Reading a minibinder's interface with an AlpA family transcriptional regulator

The starting design is a 79-residue minibinder that lays its first and third helices against its target, an AlpA family transcriptional regulator from Pseudomonadota, possibly one domain of the full protein. All structures and effects described here come from computational prediction, and no binding has been measured.

Target sequence: MTDDSRELLRQAYEGKSLTTAQAAAYLNLSPNTLSRWRWSGDGPRFHKFGRAVRYDRADLDEWIAQTACDSTTGEAA

Starting design: NRFIRMYRKHTRILEEVVKEEKNKKAKKEQKKLLKRLKRQLKKIERAAAKGNSKAMLKAITKFIEAAGQIFRIAEASSN

Predicted starting complex, target first:
Amino acid sequence: MTDDSRELLRQAYEGKSLTTAQAAAYLNLSPNTLSRWRWSGDGPRFHKFGRAVRYDRADLDEWIAQTACDSTTGEAA
Amino acid sequence: NRFIRMYRKHTRILEEVVKEEKNKKAKKEQKKLLKRLKRQLKKIERAAAKGNSKAMLKAITKFIEAAGQIFRIAEASSN
């Protein structure tokens, strides 16, 4: 039932340089959300190689840790 | 915390990978890795609660290493 999502997650855990689809599966987001964040300047760091977009998994992890901890210290009521 | 829920979802997926494993030796190894992964999940939760991004990142790295090994073992045993 979730074979495509599981496969993308597997690839994300085994890889270091992720496609948008792999990064989205890793973050539990839609690929469209990541694409919108690239335009708006929100979200994790990415790299472009021509038209190809890649996310370093280390950058995703760093972004998660910063974002989660900022949310904790600056949480709104 | 949405990221805590994310890692819990990943853990549930990995539990299913282990449950589906038919090779008994592989499953035993996967269970050890799952236990380590769950220990790191608790560290992720605690670090996030304290706002300690450095500790959180360290625990995330170890969580990922264990998860990756579970996936690699499952892939190898399915051939």

On the binder's first helix, Phe3 rests against the target's Trp63, Ile64, Thr67 and Ala68. The binder's His10 hydrogen bonds to the target's Tyr13 and Tyr26 backbone, and its Glu20 pairs with the target's Arg6. The third helix runs from the target's Cys69 past Asp61 to Tyr13 and Arg10. Every substitution is made in the binder, and each round is compared with the parent sequence, the best design up to that point.

Round 1. Judge the variant with serine 53 to alanine and threonine 61 to arginine: does predicted binding drop?

Result: No, it climbs. Both sites lie on the third helix. Ser53 touches the target's Ala65 and Cys69, while Ala53 keeps only Cys69. Thr61 has no steady partner, but the longer, positive Arg61 forms a salt bridge with the target's Glu62. That pairing may explain the gain, though the substitutions are not tested separately. Both enter the parent sequence.

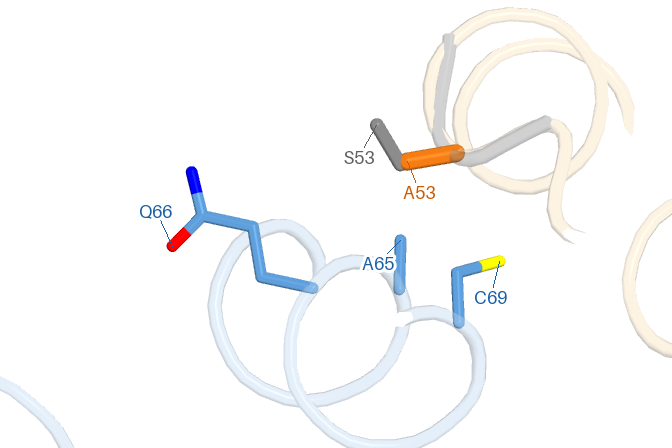
Serine 53 to alanine near target Ala65, Gln66 and Cys69, with the old side chain gray, the new one orange and target residues blue. Here and below, any dashes link polar atoms that lie close in one sampled model; the discussion ignores those that don't recur across predictions.

Round 2. If a variant were made with lysine 9 to methionine, isoleucine 13 to valine, alanine 48 to valine and lysine 58 to arginine, would it lose grip on the target?

Result: No, its modelled grip would tighten. On the first helix, Met9 trades lysine's hydrogen bond to the target's Asn28 for nonpolar contact with the target's Met1, and Val13 keeps isoleucine's contacts with the target's Met1, Arg6 and Leu9. Val48 only grazes the target, and position 58 has no steady contact before or after. Better nonpolar packing may help, but no single substitution can take the credit. All four are carried forward.

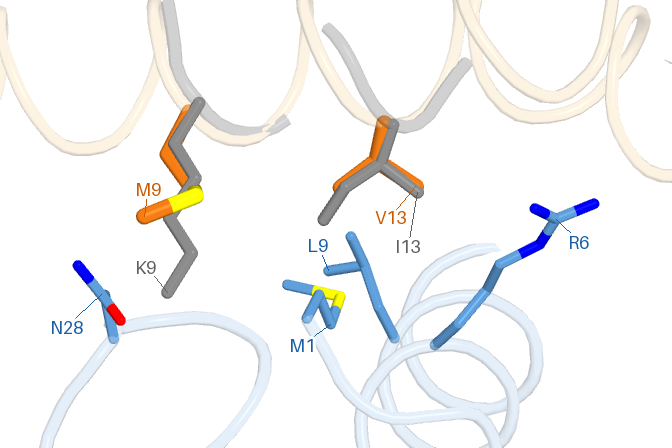
Isoleucine 13 to valine and lysine 9 to methionine, with target Met1, Arg6, Leu9 and Asn28.

Round 3. What do tyrosine 7 to methionine and glutamate 16 to arginine do to predicted affinity?

Result: Nothing meaningful. Met7 gives up tyrosine's contact with the target's Ile64, and position 16 only brushes the target with either charge. The binder's Ile60 picks up the target's Ile64, perhaps compensating. The parent sequence stays.

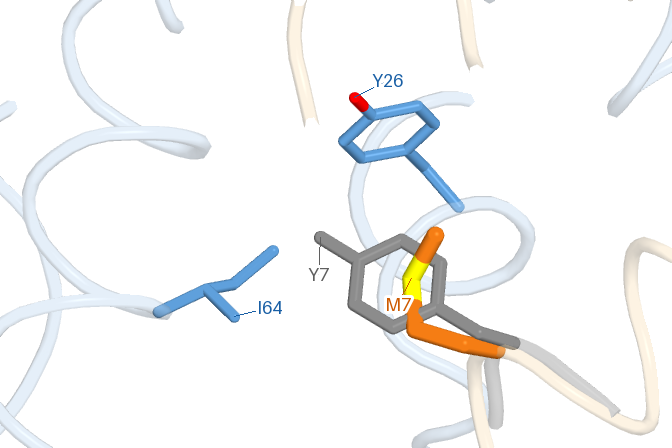
Tyrosine 7 to methionine, with target Tyr26 and Ile64.

Round 4. If arginine 72 to tyrosine were introduced, would binding suffer?

Result: No, it is predicted to hold steady. Arg72, late in the third helix, leans on the target's Glu14, whereas tyrosine finds no lasting partner. That contact seems to contribute little. Arginine is retained.

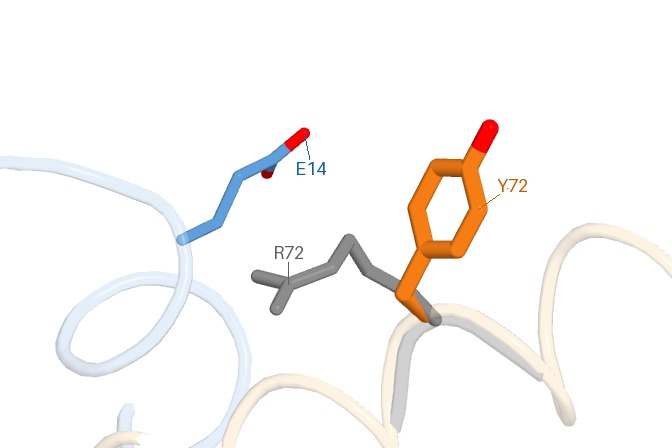
Arginine 72 to tyrosine, with target Glu14.

Round 5. Say we engineer isoleucine 64 to alanine into the binder. Gain, loss, or no real change?

Result: A predicted gain. Both side chains touch the target's Tyr13, but with alanine, other binder residues make new contacts: Phe63 with the target's Tyr13, Ile60 with its Ile64 and Arg2 with its Leu29. A small, helix-friendly residue here probably lets the surfaces settle together. Ala64 joins the parent sequence.

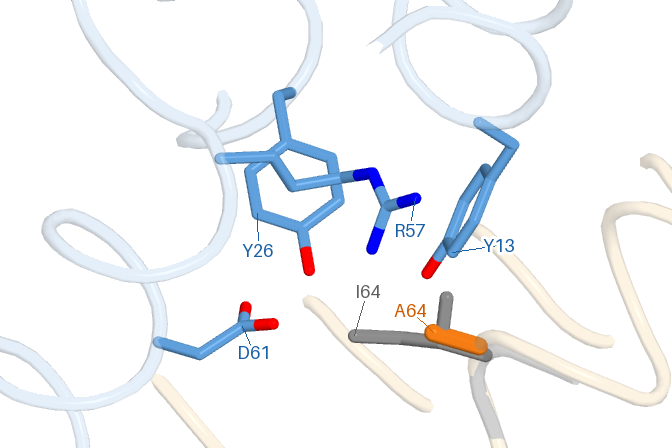
Isoleucine 64 to alanine, with target Tyr13, Tyr26, Arg57 and Asp61.

Round 6. Judge the variant with phenylalanine 3 to tyrosine and tyrosine 7 to phenylalanine: does predicted binding drop?

Result: No, it holds steady. Position 3 still covers the target's Trp63, Ile64, Thr67 and Ala68, and position 7 still meets its Ile64. Both rings remain, and moving a hydroxyl between them appears unimportant. Neither substitution is kept.

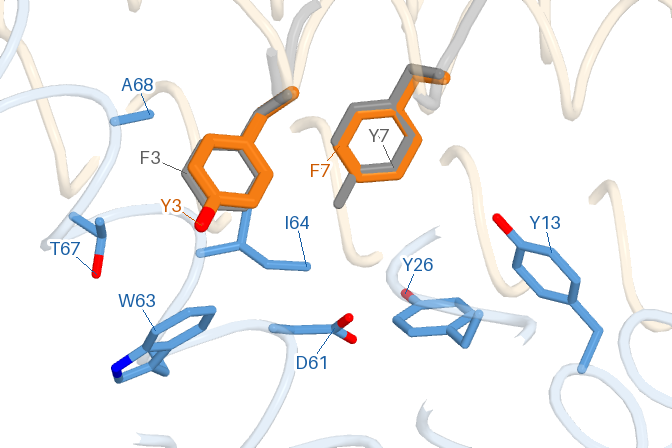
Phenylalanine 3 to tyrosine and tyrosine 7 to phenylalanine, with target Tyr13, Tyr26, Asp61, Trp63, Ile64, Thr67 and Ala68.

Round 7. If a variant were made with valine 48 to threonine, leucine 57 to arginine, isoleucine 60 to tyrosine and phenylalanine 71 to aspartate, would it lose grip?

Result: Yes, its predicted grip would loosen sharply, and no reliable bound arrangement emerges. In the parent sequence, Val48 is peripheral, Leu57 and Ile60 lie against the target's helix around Asp61, and Phe71 covers the target's Arg10, Tyr13 and Glu14. Adding charge or bulk at three packing positions could disrupt that fit, but the blame cannot be divided. The variant is discarded.

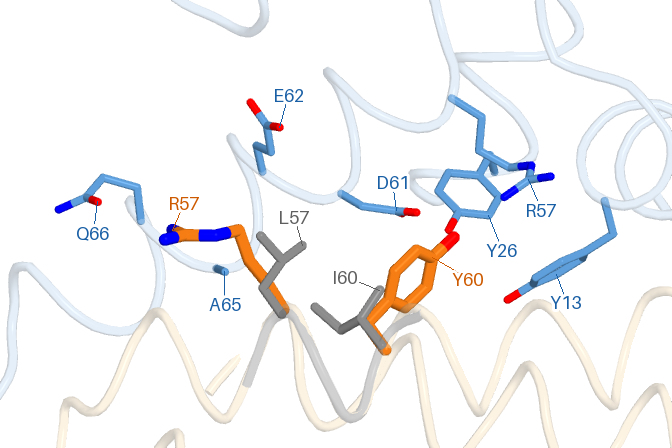
Isoleucine 60 to tyrosine and leucine 57 to arginine, laid onto the earlier design's pose, with target Tyr13, Tyr26, Arg57, Asp61, Glu62, Ala65 and Gln66.

Round 8. What does phenylalanine 71 to tryptophan do to predicted affinity?

Result: It stays about level. The larger ring keeps the target's Arg10, Tyr13 and Glu14 and reaches its Leu9, while the binder's Arg72 loses its packing on Glu14. This patch apparently accepts either aromatic. Phe71 remains.

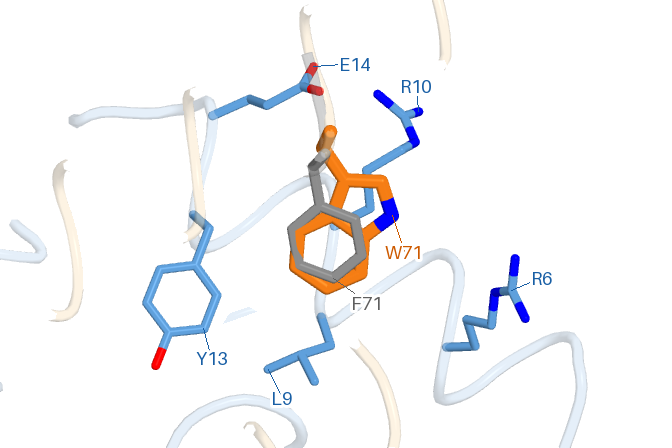
Phenylalanine 71 to tryptophan, with target Arg6, Leu9, Arg10, Tyr13 and Glu14.

Round 9. If phenylalanine 71 to methionine and arginine 72 to asparagine were introduced, would binding suffer?

Result: Yes, it is predicted to suffer. Met71 keeps the target's Arg10 and Glu14 but loses its Tyr13. Asn72 scarcely reaches the target's Glu14, where arginine offered packing and a backbone hydrogen bond. Since Arg72 was replaceable in round 4, the missing ring is the likelier cause, though it is not isolated. Both are dropped.

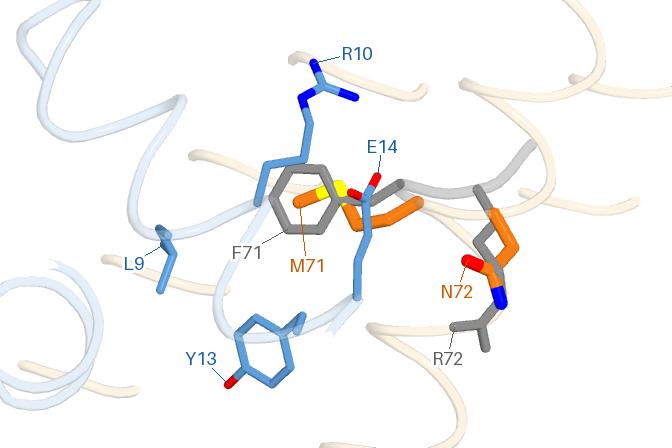
Phenylalanine 71 to methionine and arginine 72 to asparagine, with target Leu9, Arg10, Tyr13 and Glu14.

Round 10. Say we engineer lysine 42 to arginine into the binder. Gain, loss, or no real change?

Result: No real change in computed binding. This second-helix position keeps its positive charge and has no steady target contact either way. The parent sequence stands.

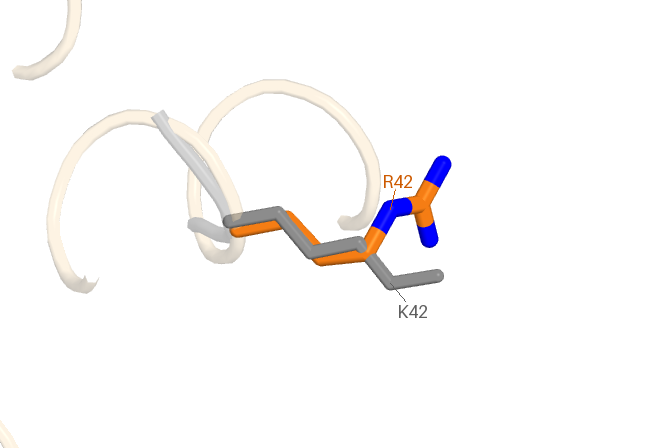
Lysine 42 to arginine, with no target residue close enough to draw.

Round 11. Judge the variant with histidine 10 to tyrosine and alanine 64 to glutamate: does predicted binding drop?

Result: Yes, steeply, and the binder can no longer be placed with confidence. In the parent sequence, His10 nestles among the target's Leu9, Tyr13 and Tyr26, hydrogen bonding to Tyr13 and the Tyr26 backbone. Tyrosine is larger and unlikely to reproduce that geometry. Glu64 brings bulk and charge to a spot beside the target's Tyr13 where shrinking helped. Either could be responsible, and neither is kept.

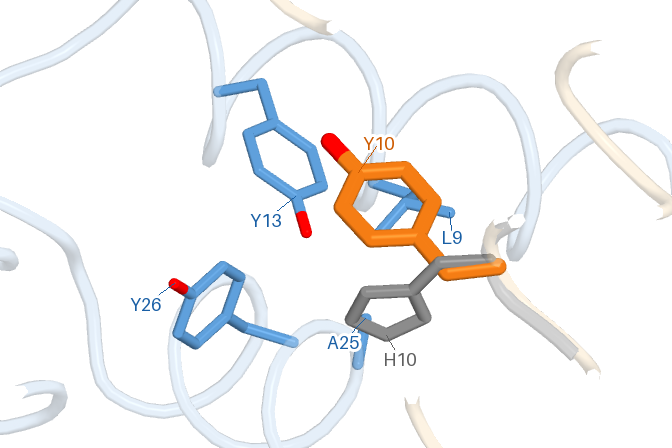
Histidine 10 to tyrosine, laid onto the earlier design's pose, with target Leu9, Tyr13, Ala25 and Tyr26.

Round 12. If the phenylalanine 3 to methionine variant were made, would it lose grip?

Result: No, its modelled grip stays about the same. Methionine spans the same target patch from Trp63 to Ala68, and the binder's Met6 gains contact with the target's Ile64. Nonpolar coverage seems to matter here more than a ring. Phe3 stays.

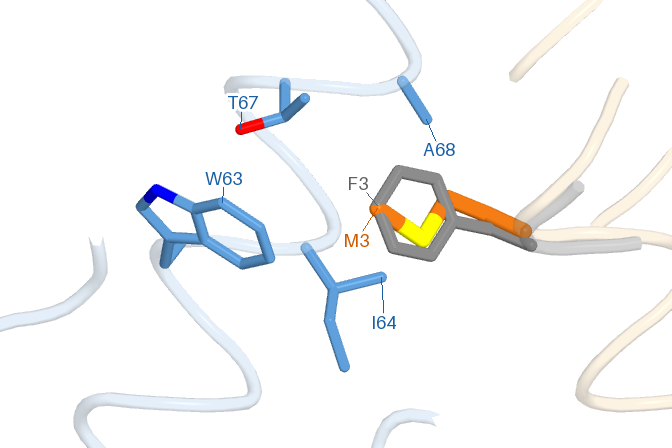
Phenylalanine 3 to methionine, with target Trp63, Ile64, Thr67 and Ala68.

Round 13. What do tyrosine 7 to lysine and phenylalanine 71 to lysine do to predicted affinity?

Result: They lower it greatly, leaving no dependable model of the complex. Charges replace the rings that met the target's Ile64 and its Tyr13 patch. Lys71 may also be repelled by the target's Arg10, although the two effects cannot be separated. The parent sequence is unchanged.

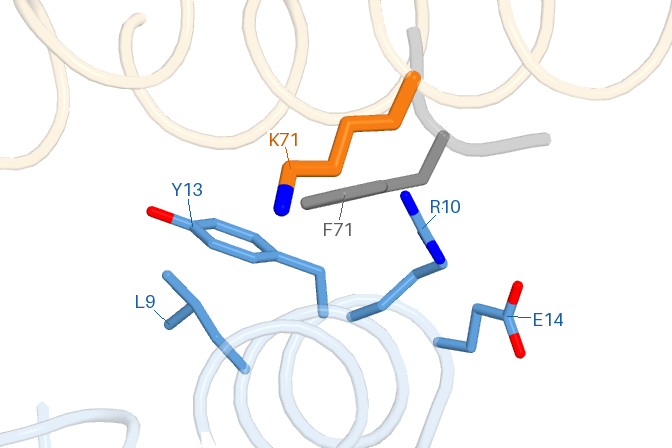
Phenylalanine 71 to lysine, with target Leu9, Arg10, Tyr13 and Glu14.

Round 14. If phenylalanine 3 to isoleucine and isoleucine 60 to arginine were introduced, would binding suffer?

Result: Yes, badly, according to the prediction. The shorter, branched Ile3 loses the target's Trp63 and Thr67. Arg60 forms a salt bridge with the target's Asp61 but loses its Ile64, and the binder's Arg61 parts from the target's Glu62. The new charge pair apparently cannot repay these losses. Both substitutions are rejected.

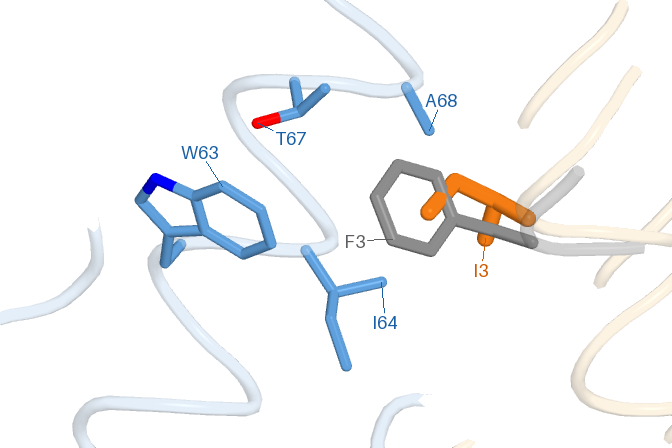
Phenylalanine 3 to isoleucine, with target Trp63, Ile64, Thr67 and Ala68.

Round 15. Say we engineer leucine 57 to phenylalanine into the binder. Gain, loss, or no real change?

Result: No real change is predicted. The ring rests on the target's Asp61 and Glu62, as leucine does. The binder's Arg61 loses its salt bridge without evident cost, which cautions against making that bridge the whole explanation of round 1. Leu57 is retained.

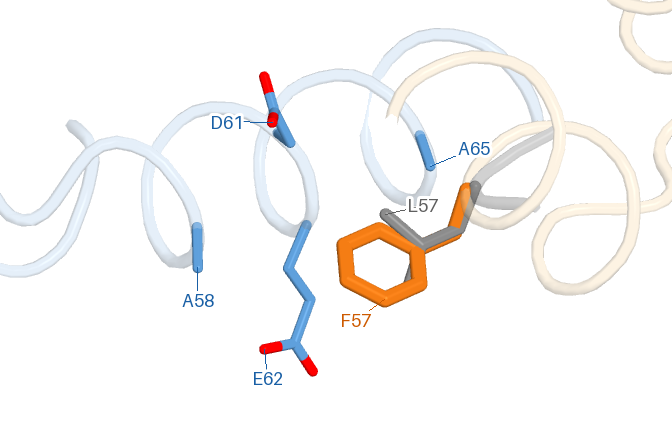
Leucine 57 to phenylalanine, with target Ala58, Asp61, Glu62 and Ala65.

Round 16. Judge the variant with tyrosine 7 to glutamine and phenylalanine 63 to histidine: does predicted binding drop?

Result: Yes, it drops. Gln7 leaves the target's Ile64, and His63 only skims the target's Tyr13, which phenylalanine lay against. The salt bridge from the binder's Arg61 also disappears. More polar side chains probably suit these nonpolar contacts less well, though their shares are unknown. Neither is carried forward.

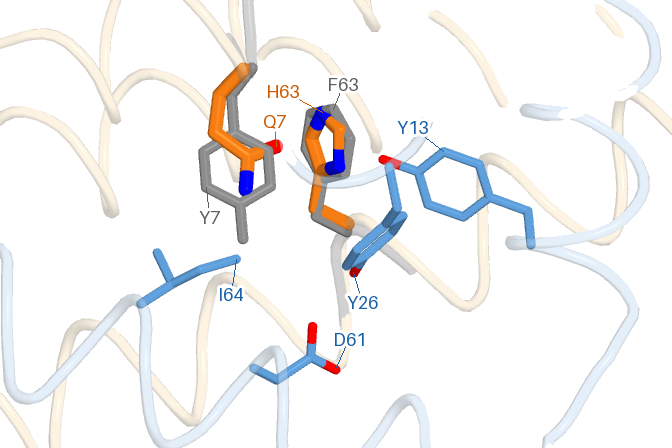
Tyrosine 7 to glutamine and phenylalanine 63 to histidine, with target Tyr13, Tyr26, Asp61 and Ile64.

Round 17. If a variant were made with isoleucine 4 to valine and alanine 53 to serine, would it lose grip?

Result: No, its expected grip is much the same. Position 4 has no steady contact in either form. Ser53 keeps the target's Cys69 and regains its Ala65. This reversal suggests that either small residue serves, and that Arg61 mattered more in round 1. The parent sequence stays.

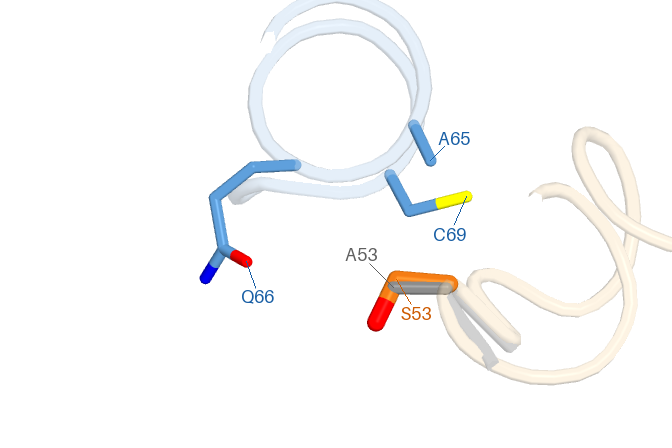
Alanine 53 to serine, with target Ala65, Gln66 and Cys69.

Round 18. What do methionine 6 to glutamate, leucine 57 to tyrosine, phenylalanine 63 to isoleucine and arginine 72 to proline do to predicted affinity?

Result: They lower it sharply. Glu6 exchanges packing on the target's Leu27 for a hydrogen bond to its Asn28, and Ile63 hardly reaches the target's Tyr13. Tyr57 keeps leucine's partners, while the binder's Arg61 switches from the target's Glu62 to its Asp61. Pro72 still touches the target's Glu14 but lacks the backbone hydrogen bond and may distort the helix. With several plausible causes, none is singled out, and the variant is discarded.

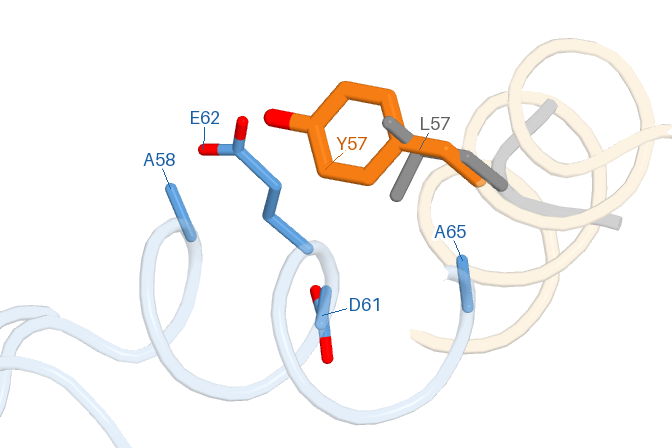
Leucine 57 to tyrosine, with target Ala58, Asp61, Glu62 and Ala65.

Round 19. If alanine 64 to lysine and phenylalanine 71 to tryptophan were introduced, would binding suffer?

Result: Yes, modelled binding would suffer. Trp71 shifts from the target's Glu14 toward its Arg6, keeping Arg10 and Tyr13. Lys64 pairs with the target's Asp61 but presses against its positive Arg57, and the binder's Arg2, Tyr7 and Arg61 lose contacts. Because tryptophan alone was tolerated in round 8, lysine's bulk and charge are the probable cause. Neither is adopted.

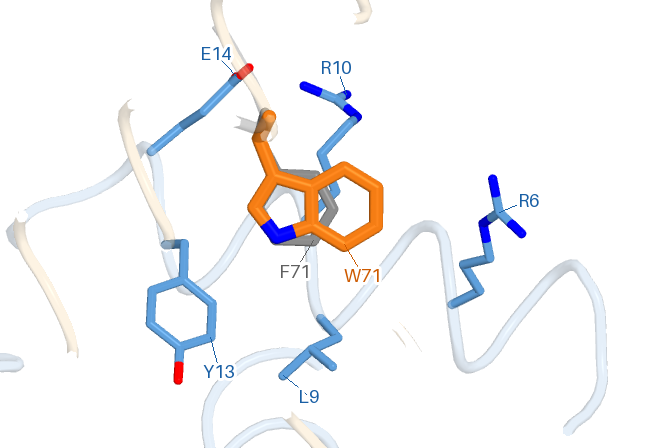
Phenylalanine 71 to tryptophan, with target Arg6, Leu9, Arg10, Tyr13 and Glu14.

The best design overall is the parent sequence established in round 5, carrying Met9, Val13, Val48, Ala53, Arg58, Arg61 and Ala64. Its predicted binding is far better than the starting design's, and its interface is modelled with confidence.

Final design: NRFIRMYRMHTRVLEEVVKEEKNKKAKKEQKKLLKRLKRQLKKIERAVAKGNAKAMLRAIRKFAEAAGQIFRIAEASSN

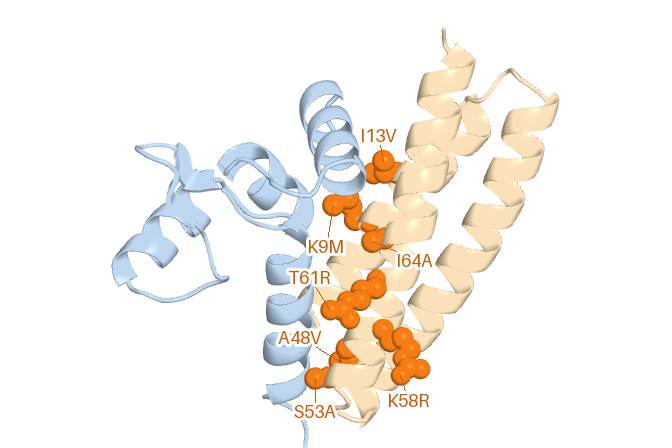
The final complex, with the target pale blue, the binder pale orange and side chains that differ from the start as orange spheres.

The predictions favor a binder that closely surrounds the target's Tyr13. That means alanine at binder position 64, phenylalanine or tryptophan at 71, and probably Phe63 and the hydrogen-bonding His10, although those two were changed only alongside other residues. At the target's Trp63 to Ala68 patch, they favor phenylalanine, tyrosine or methionine at binder position 3, supported by nonpolar or aromatic residues at 6, 7, 57 and 60. The binder's Met9, Val13 and Arg61 come from improved variants and are worth keeping, while its positions 4, 16, 42, 53 and 72 tolerate some variation.

The predictions disfavor large or charged side chains at binder position 64, losing the ring at 71, and proline in the third helix, though much of this evidence comes from combined substitutions. They also argue against putting polar or charged residues in place of nonpolar packing, even when a new salt bridge or hydrogen bond forms.